Interviewer: The target is a bacterial DUF4186 domain-containing protein.

Target sequence: MRTADHRSPNLDEIDRLFERLAASPFRSRFRLGPGERDYLAKKGRSTVSDHAADFVARRLAPSKPRNDGKQTPFRGHPVFIAQHATATCCRGCLAKWHGLQPGRPLEDFEQKRIVAAIMRWLESQQRPPPAEREN

Starting binder sequence: QETLKEFADRVAKNGGKKEKAELYERLKEADEKGEVSAEEAAEIVKLLMSEKFSKAINEYYGIEEY

Backbone model:
């Protein structure tokens, strides 16, 4: 018998987040464009993950980020699109969707959870439906 | 009494940078209230992702290009 109390909090929390995102007509509509998809393929997962961590630390983590954290562009980097899709695009969205209240800096483990959500969404964009897959 | 759809259409035709940024905020609010259809969301997200809208929103918030 599996014990739910010992499951990884990251996996459970991210699974629940993605269930909620799938139910949102808005959040579920975002897709990587061709340029962002190409960038992700060329730079690779590890490099893009490092970029995501940097964006989160600089633009979201401060206790009072500029424009209340509304600093995530809509284009130019695959992480930006992922942030809109996962509701990690501003401090208000972090409060509403991730339970991360404003008015204090984000802790390291919180930043890592945000990056994990971003990277999970990006990975889902790399696996096209089986009918569209080509070798 | 302008609907989200009517606001989106007006902003797409005649809106400045501020109104384009406001469209994003209104879509977020409507989505959180369960007041946006899948068709509305698809249309507005397409606008937000367009080069014209995304550039205008970046300029409104002073967002640095990466």
């Amino acid at each position: 018998m599996r014990t739910a109390d010992h499951r990884s909090p990251n996996l459970d929390e991210i699974d629940r987040l993605f269930e909620r995102l799938a139910a949102s007509p808005f959040r579920s509509r975002f897709r990587l464009g061709p340029g962002e998809r190409d960038y992700l393929a060329k730079k690779g997962r590890s490099t893009v993950s490092d970029h995501a961590a940097d964006f989160v630390a600089r633009r979201l983590a401060p206790s009072k980020p500029r424009n209340d954290g509304k600093q995530t562009p809509f284009r130019g980097h695959p992480v930006f699109i992922a942030q809109h899709a996962t509701a990690t695009c501003c401090r208000g969205c972090l409060a509403k969707w991730h339970g991360l209240q404003p008015g204090r800096p984000l802790e390291d483990f919180e930043q890592k959870r945000i990056v994990a959500a971003i990277m999970r969404w990006l990975e889902s964009q790399q696996r096209p439906p089986p009918a569209e897959r080509e070798n | 009494q302008e609907t989200l759809k009517e606001f989106a259409d007006r902003v797409a035709k005649n809106g400045g940078k501020k109104e384009k940024a406001e469209l994003y905020e209104r879509l977020k609010e409507a989505d959180e209230k369960g007041e946006v259809s899948a068709e509305e969301a698809a249309e507005i997200v397409k606008l937000l992702m367009s080069e014209k809208f995304s550039k205008a929103i970046n300029e409104y918030y002073g967002i640095e290009e990466y």

Designer: The structures and binding effects discussed here are computed rather than measured, so they may be mistaken.

Interviewer: What does Leu48Trp do in the binder's third helix?

Designer: Leu48 rests against the target's Phe74. With tryptophan, the variant ranks about the same, so the parent sequence stays. The larger ring keeps Phe74 and reaches the target's Phe26, suggesting there is room for bulk but little reward for it.

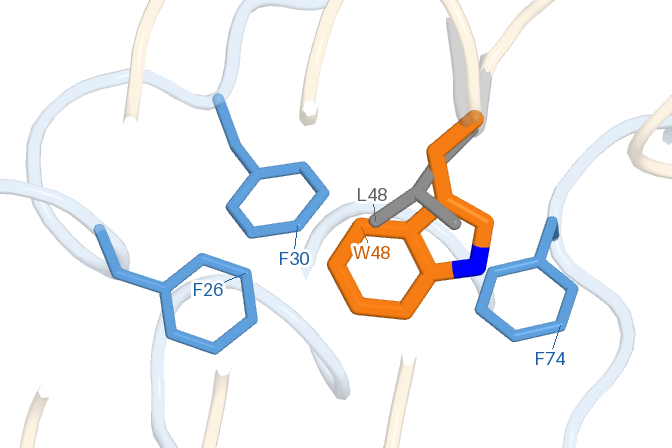
Leu48Trp is shown with the old side chain in gray, the new one in orange and the target's Phe26, Phe30 and Phe74 in blue. Dashes in these pictures mark polar contacts in a single prediction; the discussion ignores those that don't recur across predictions.

Interviewer: And Asp31Tyr, in the second helix?

Designer: Asp31 hydrogen-bonds to the target's Ser24 and the backbone of Phe26, and also leans on Phe26. The predicted effect is negative, and the change is dropped. Tyrosine lies against Pro25 and Phe26 but loses those hydrogen bonds, which its added packing apparently cannot replace.

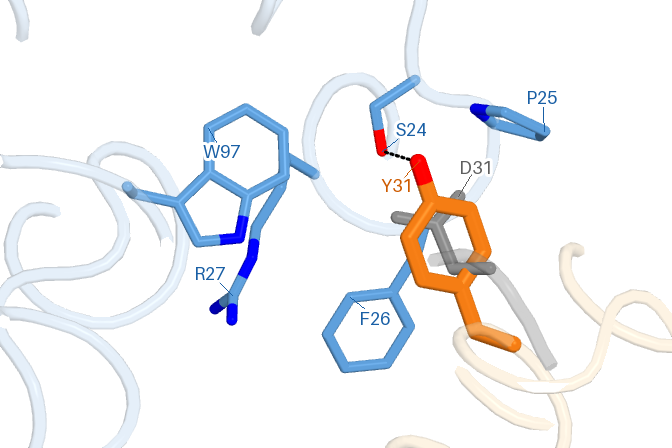
Asp31Tyr is shown with the target's Ser24, Pro25, Phe26, Arg27 and Trp97.

Interviewer: How about Ala41Ser?

Designer: Ala41, in the third helix, touches the target's Pro25. The variant is predicted to bind more weakly, so alanine stays. Serine keeps that contact and hydrogen-bonds to the backbone of Pro25 and Phe26, while the binder's Glu25 loses its packing with the target's Lys70. A hydroxyl must shed water to enter an interface, and the new bonds may not repay that cost.

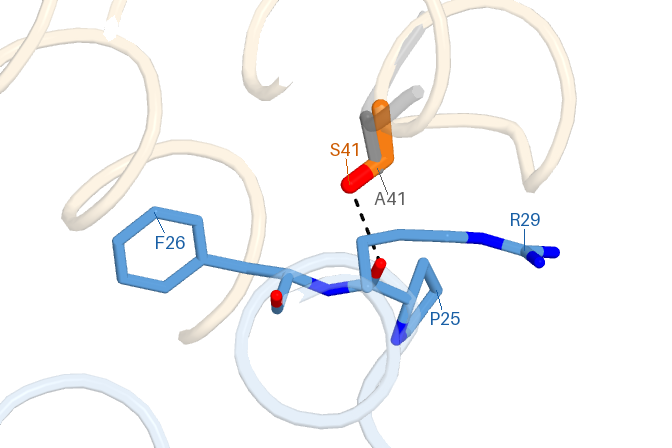
Ala41Ser is shown with the target's Pro25, Phe26 and Arg29.

Interviewer: What if Ala41Glu comes with Ile63Ala?

Designer: Ala41 meets the target's Pro25, and Ile63, in the binder's tail, lies against the target's Gln71 and Pro73. Together the changes are expected to hurt, and neither is kept. Glutamate contacts Pro25 and Phe26, whereas alanine only grazes Pro73. Either a charge beside nonpolar rings or the lost tail packing could be responsible.

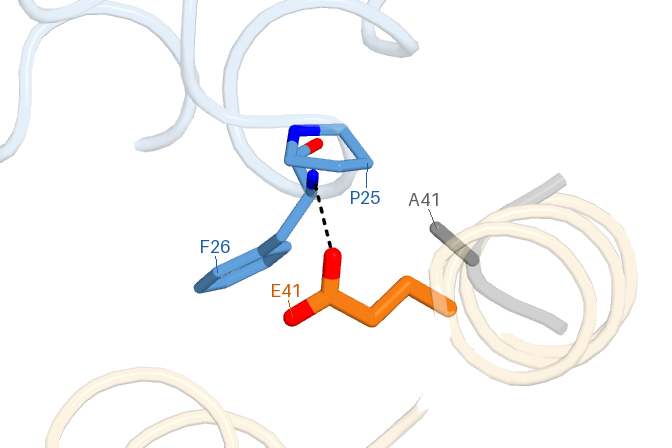
Ala41Glu is shown with the target's Pro25 and Phe26.

Interviewer: And Ala41Met with Met49Ile?

Designer: Along the helix from the Ala41 contact with Pro25, Met49 nestles among the target's Phe30, Phe74, Arg75 and Ile81, its backbone hydrogen-bonding to Arg75. This pair ranks worse and is set aside. Met41 touches Pro25 and Phe26. Ile49 keeps the backbone bond but packs only against Phe30. The shorter, branched side chain may lack methionine's reach, though Met41 could share the blame.

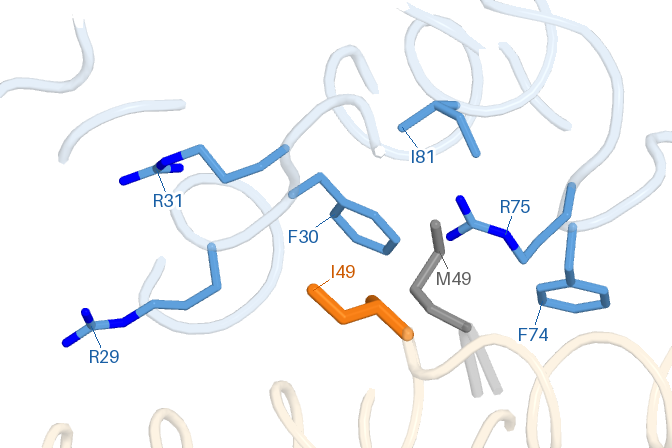
Met49Ile is shown with the target's Arg29, Phe30, Arg31, Phe74, Arg75 and Ile81.

Interviewer: What about Asp31Ala with Ala42Gly?

Designer: Asp31 makes its hydrogen bonds to the target's Ser24 and Phe26, while Ala42, in the third helix, sits against the target's Arg29. The combination is predicted to be harmful, so the parent sequence stands. Ala31 touches Phe26 without hydrogen bonding, and Gly42 hardly meets Arg29. Glycine also tends to destabilize helices, so either change could matter.

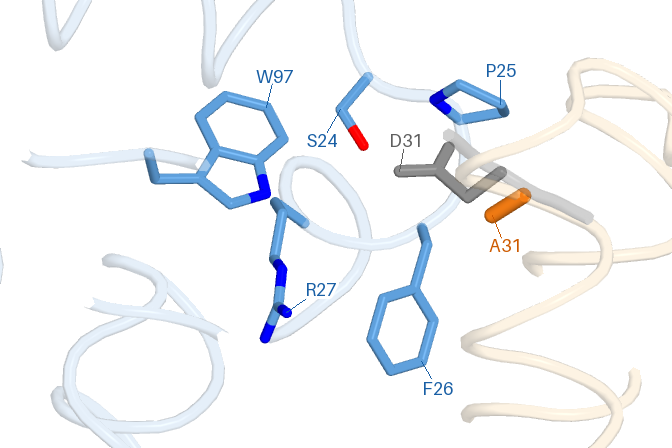
Asp31Ala, from the paired variant, is shown with the target's Ser24, Pro25, Phe26, Arg27 and Trp97.

Interviewer: Then Asp31Ala alone?

Designer: This tests the same Ser24 and Phe26 contacts with Ala42 intact. It ranks worse and is not kept. The hydrogen bonds disappear again, and the binder's Leu48 loses touch with the target's Phe74. Since both small and large replacements fare badly, aspartate's polar contacts are probably what counts.

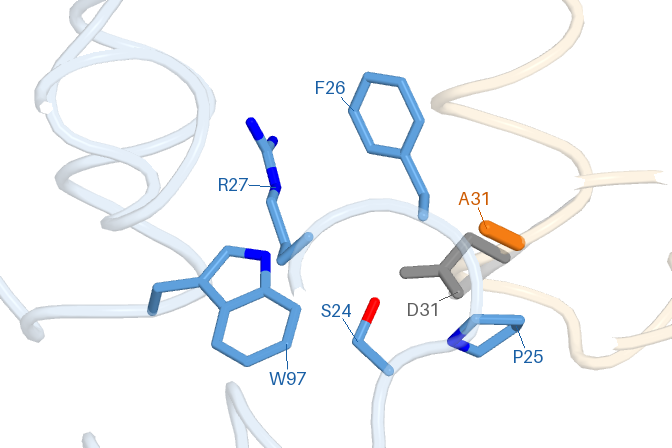
Asp31Ala is shown with the target's Ser24, Pro25, Phe26, Arg27 and Trp97.

Interviewer: What does Lys5Glu do?

Designer: Lys5, in the first helix, has no stable contact with the target. The predicted effect is positive, and Glu5 joins the parent sequence. Glutamate makes no stable contact either, so contacts don't explain the result. A more negative binder might suit this target surface, which is rich in lysine and arginine.

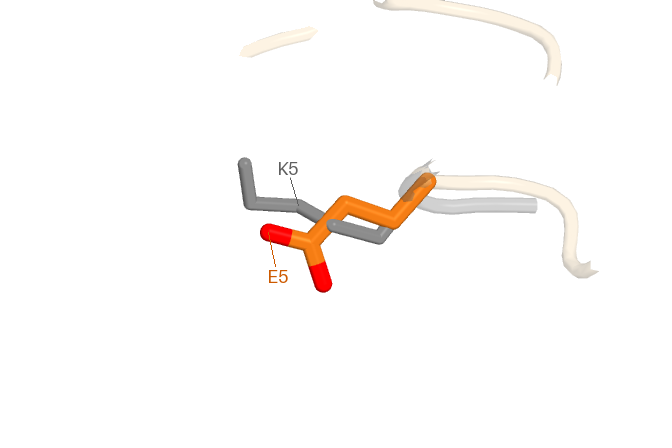
Lys5Glu is shown with no target residue near enough to draw.

Interviewer: On that parent sequence, how do Asp31Tyr and Ile57Leu fare?

Designer: Asp31 bonds to the target's Ser24 and Phe26, and Ile57, in the fourth helix, rests on the target's Phe74. The variant is predicted to bind much more weakly and is discarded. Tyr31 merely packs against Phe26, Leu57 still meets Phe74, and the binder's Tyr24 loses the target's Phe26 and His84. Asp31Tyr was already unfavorable alone, but leucine's own share is unclear.

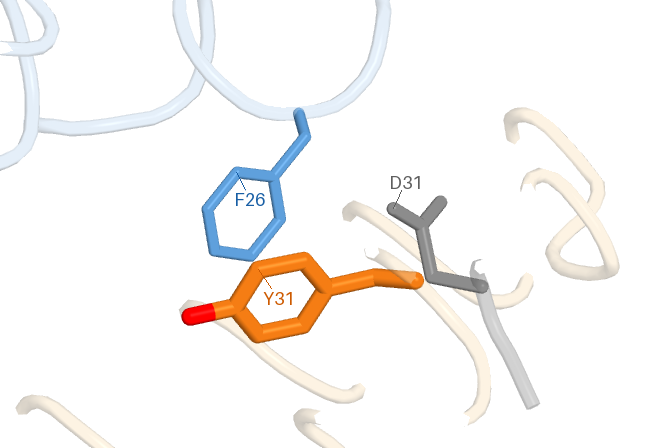
Asp31Tyr is shown with the target's Phe26, the old binder overlaid on the new pose.

Interviewer: What about Glu32Asp?

Designer: Glu32, in the second helix, lies against the target's Lys96 and forms a salt bridge with it. Shortening it is expected to help, so Asp32 is carried forward. The bridge survives, and the binder's Tyr24 gains a hydrogen bond to the target's Arg27. Perhaps the shorter acid holds the same partner while giving up less flexibility.

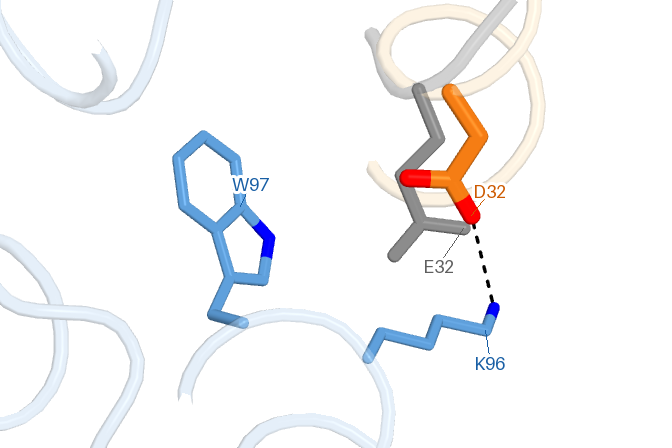
Glu32Asp is shown with the target's Lys96 and Trp97.

Interviewer: And Leu48Asp with Tyr61Ile?

Designer: Leu48 touches the target's Phe74. In the current parent sequence, Tyr61 of the fourth helix lies against the target's Asn67 and Lys70, with backbone hydrogen bonds to Arg66, Asn67 and Gln71. The variant ranks far worse, and neither change stays. Its placement on the target is too uncertain to describe new contacts. Burying a charge against Phe74 is a plausible cause, as is losing the tyrosine ring.

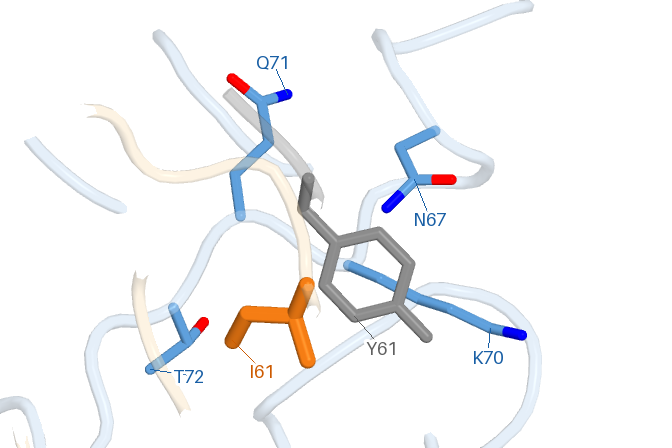
Tyr61Ile is shown with the target's Asn67, Lys70, Gln71 and Thr72.

Interviewer: How about Asn14Asp with Gly62Asp?

Designer: Asn14, in the first helix, has no lasting target contact, while Gly62, in the tail, hydrogen-bonds through its backbone to the target's Arg66. This variant is predicted to bind more tightly, and both changes enter the parent sequence. Asp62 keeps the backbone bond and adds a salt bridge to Arg66, and the binder's Glu64 gains one to the target's Arg58. Asp14 still has no steady partner. The bridges are a likely explanation, but the changes aren't tested separately.

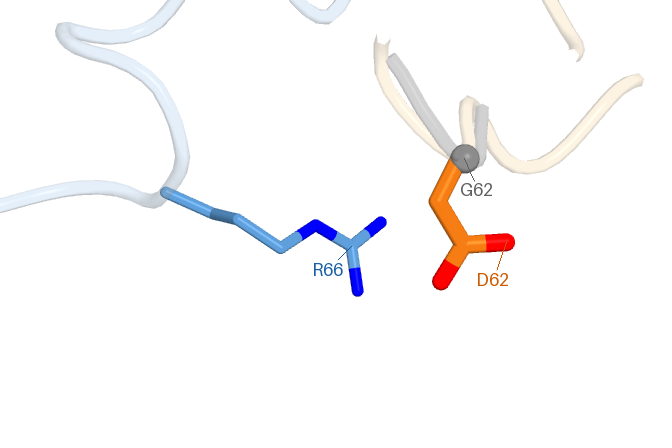
Gly62Asp is shown with the target's Arg66.

Interviewer: What happens with Glu25Asp?

Designer: The binder's Glu25, in the second helix, packs against the target's Lys70 and forms a salt bridge with it. The predicted effect is strongly negative, so glutamate stays. Aspartate retains the bridge but not the packing. The binder's Tyr24, Lys28 and Ala41 also lose contact with the target's Arg27, Cys93 and Phe26, respectively. Unlike position 32, this site seems to need glutamate's length as well as its charge.

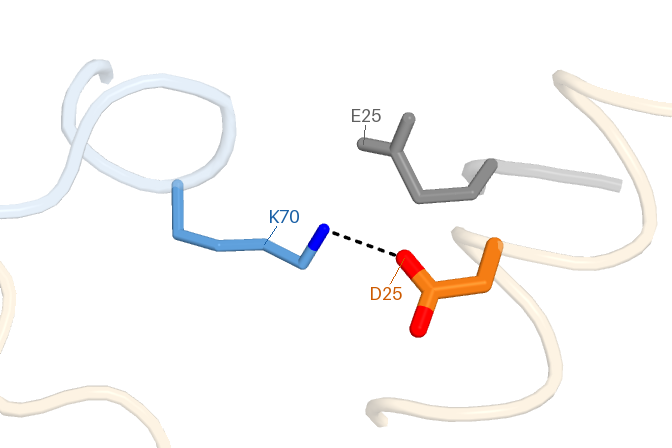
Glu25Asp is shown with the target's Lys70.

Interviewer: And Ile57Ser?

Designer: Ile57 covers part of the target's Phe74. Serine there is expected to hurt and is not adopted. It makes no steady contact, and the binder shifts, with its Tyr61 leaving the target's Asn67 and Lys70 even as its Tyr66 finds new partners. A nonpolar side chain against Phe74 probably helps hold the fourth helix in position.

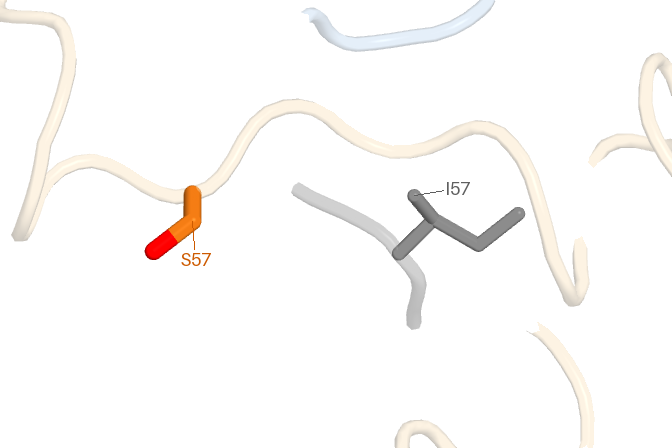
Ile57Ser is shown with the old binder overlaid on the new pose and no target residue near enough to draw.

Interviewer: What does Met49Gln do?

Designer: Met49 now sits among the target's Phe30, Phe74 and Ile81. With glutamine, predicted binding is much weaker, so methionine remains. Gln49 touches both phenylalanines and hydrogen-bonds to the backbone of Phe74, while its own backbone bonds to Arg75. However, it loses Ile81, and the binder's Tyr24 loses its hydrogen bonds to the target's Arg27 and His84. Glutamine is similar in length, so its polarity is the likely problem in this oily pocket.

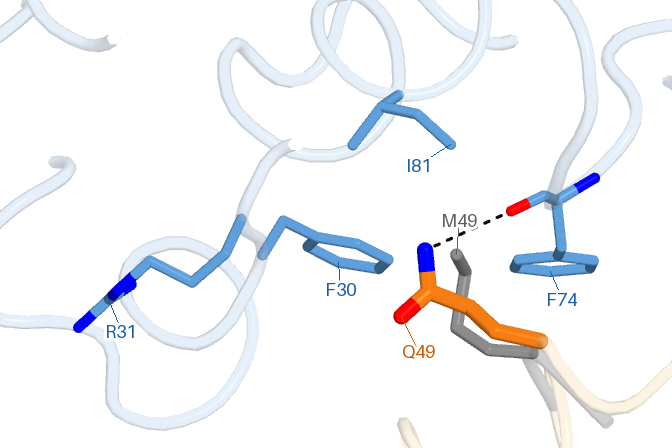
Met49Gln is shown with the target's Phe30, Arg31, Phe74 and Ile81.

Interviewer: And Glu25Asp with Tyr61Arg?

Designer: The binder's Glu25 and Tyr61 both meet the target's Lys70, and Tyr61 also contacts Asn67 and Gln71. The pair is predicted to be very harmful and is left out. Asp25 only brushes Lys70. Arg61 lies against Lys70 and hydrogen-bonds to the backbone of the target's Thr72, but gives up Asn67 and Gln71. A positive charge beside lysine may be unfavorable, though Glu25Asp alone already carries a large predicted penalty.

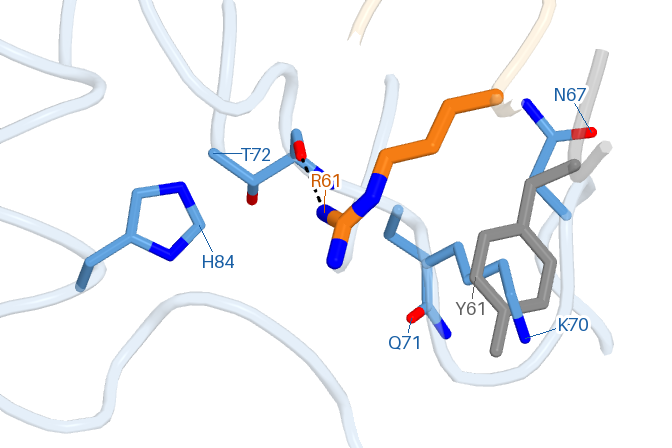
Tyr61Arg is shown with the target's Asn67, Lys70, Gln71, Thr72 and His84.

Interviewer: Which design comes out best?

Designer: It is the parent sequence carrying Lys5Glu, Asn14Asp, Glu32Asp and Gly62Asp. It ranks far better than the start, and its interface is predicted with confidence.

Final sequence: QETLEEFADRVAKDGGKKEKAELYERLKEADDKGEVSAEEAAEIVKLLMSEKFSKAINEYYDIEEY

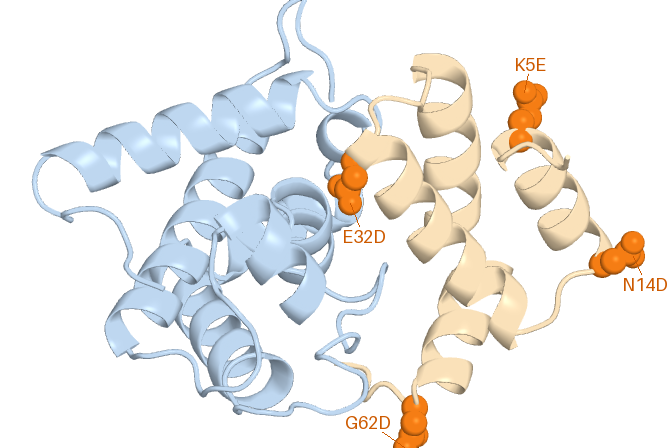
The final complex is shown with the target in pale blue, the binder in pale orange and the changed side chains as orange spheres.

Interviewer: What does this target want from a binder?

Designer: The predictions favor a nonpolar core against the target's Phe26, Phe30, Phe74 and Ile81. The binder supplies long, flexible Met49, Ile57, and leucine or tryptophan at 48. Its Tyr24, Leu27 and Val45 also line this patch, although no variant tests them. Small Ala41 suits the target's Pro25, and Tyr61 and Ile63 lie along the target's loop from Asn67 to Pro73, though they are only changed in pairs.

Around that core, the predictions favor acids of the right length: Asp31 for the target's Ser24, Glu25 for Lys70, Asp32 for Lys96 and probably Asp62 for Arg66. Extra negative charge away from the interface may help too. They argue against shortening Glu25, giving up the hydrogen bonds of Asp31, or putting polar side chains at 41, 49 or 57, even where these form new hydrogen bonds.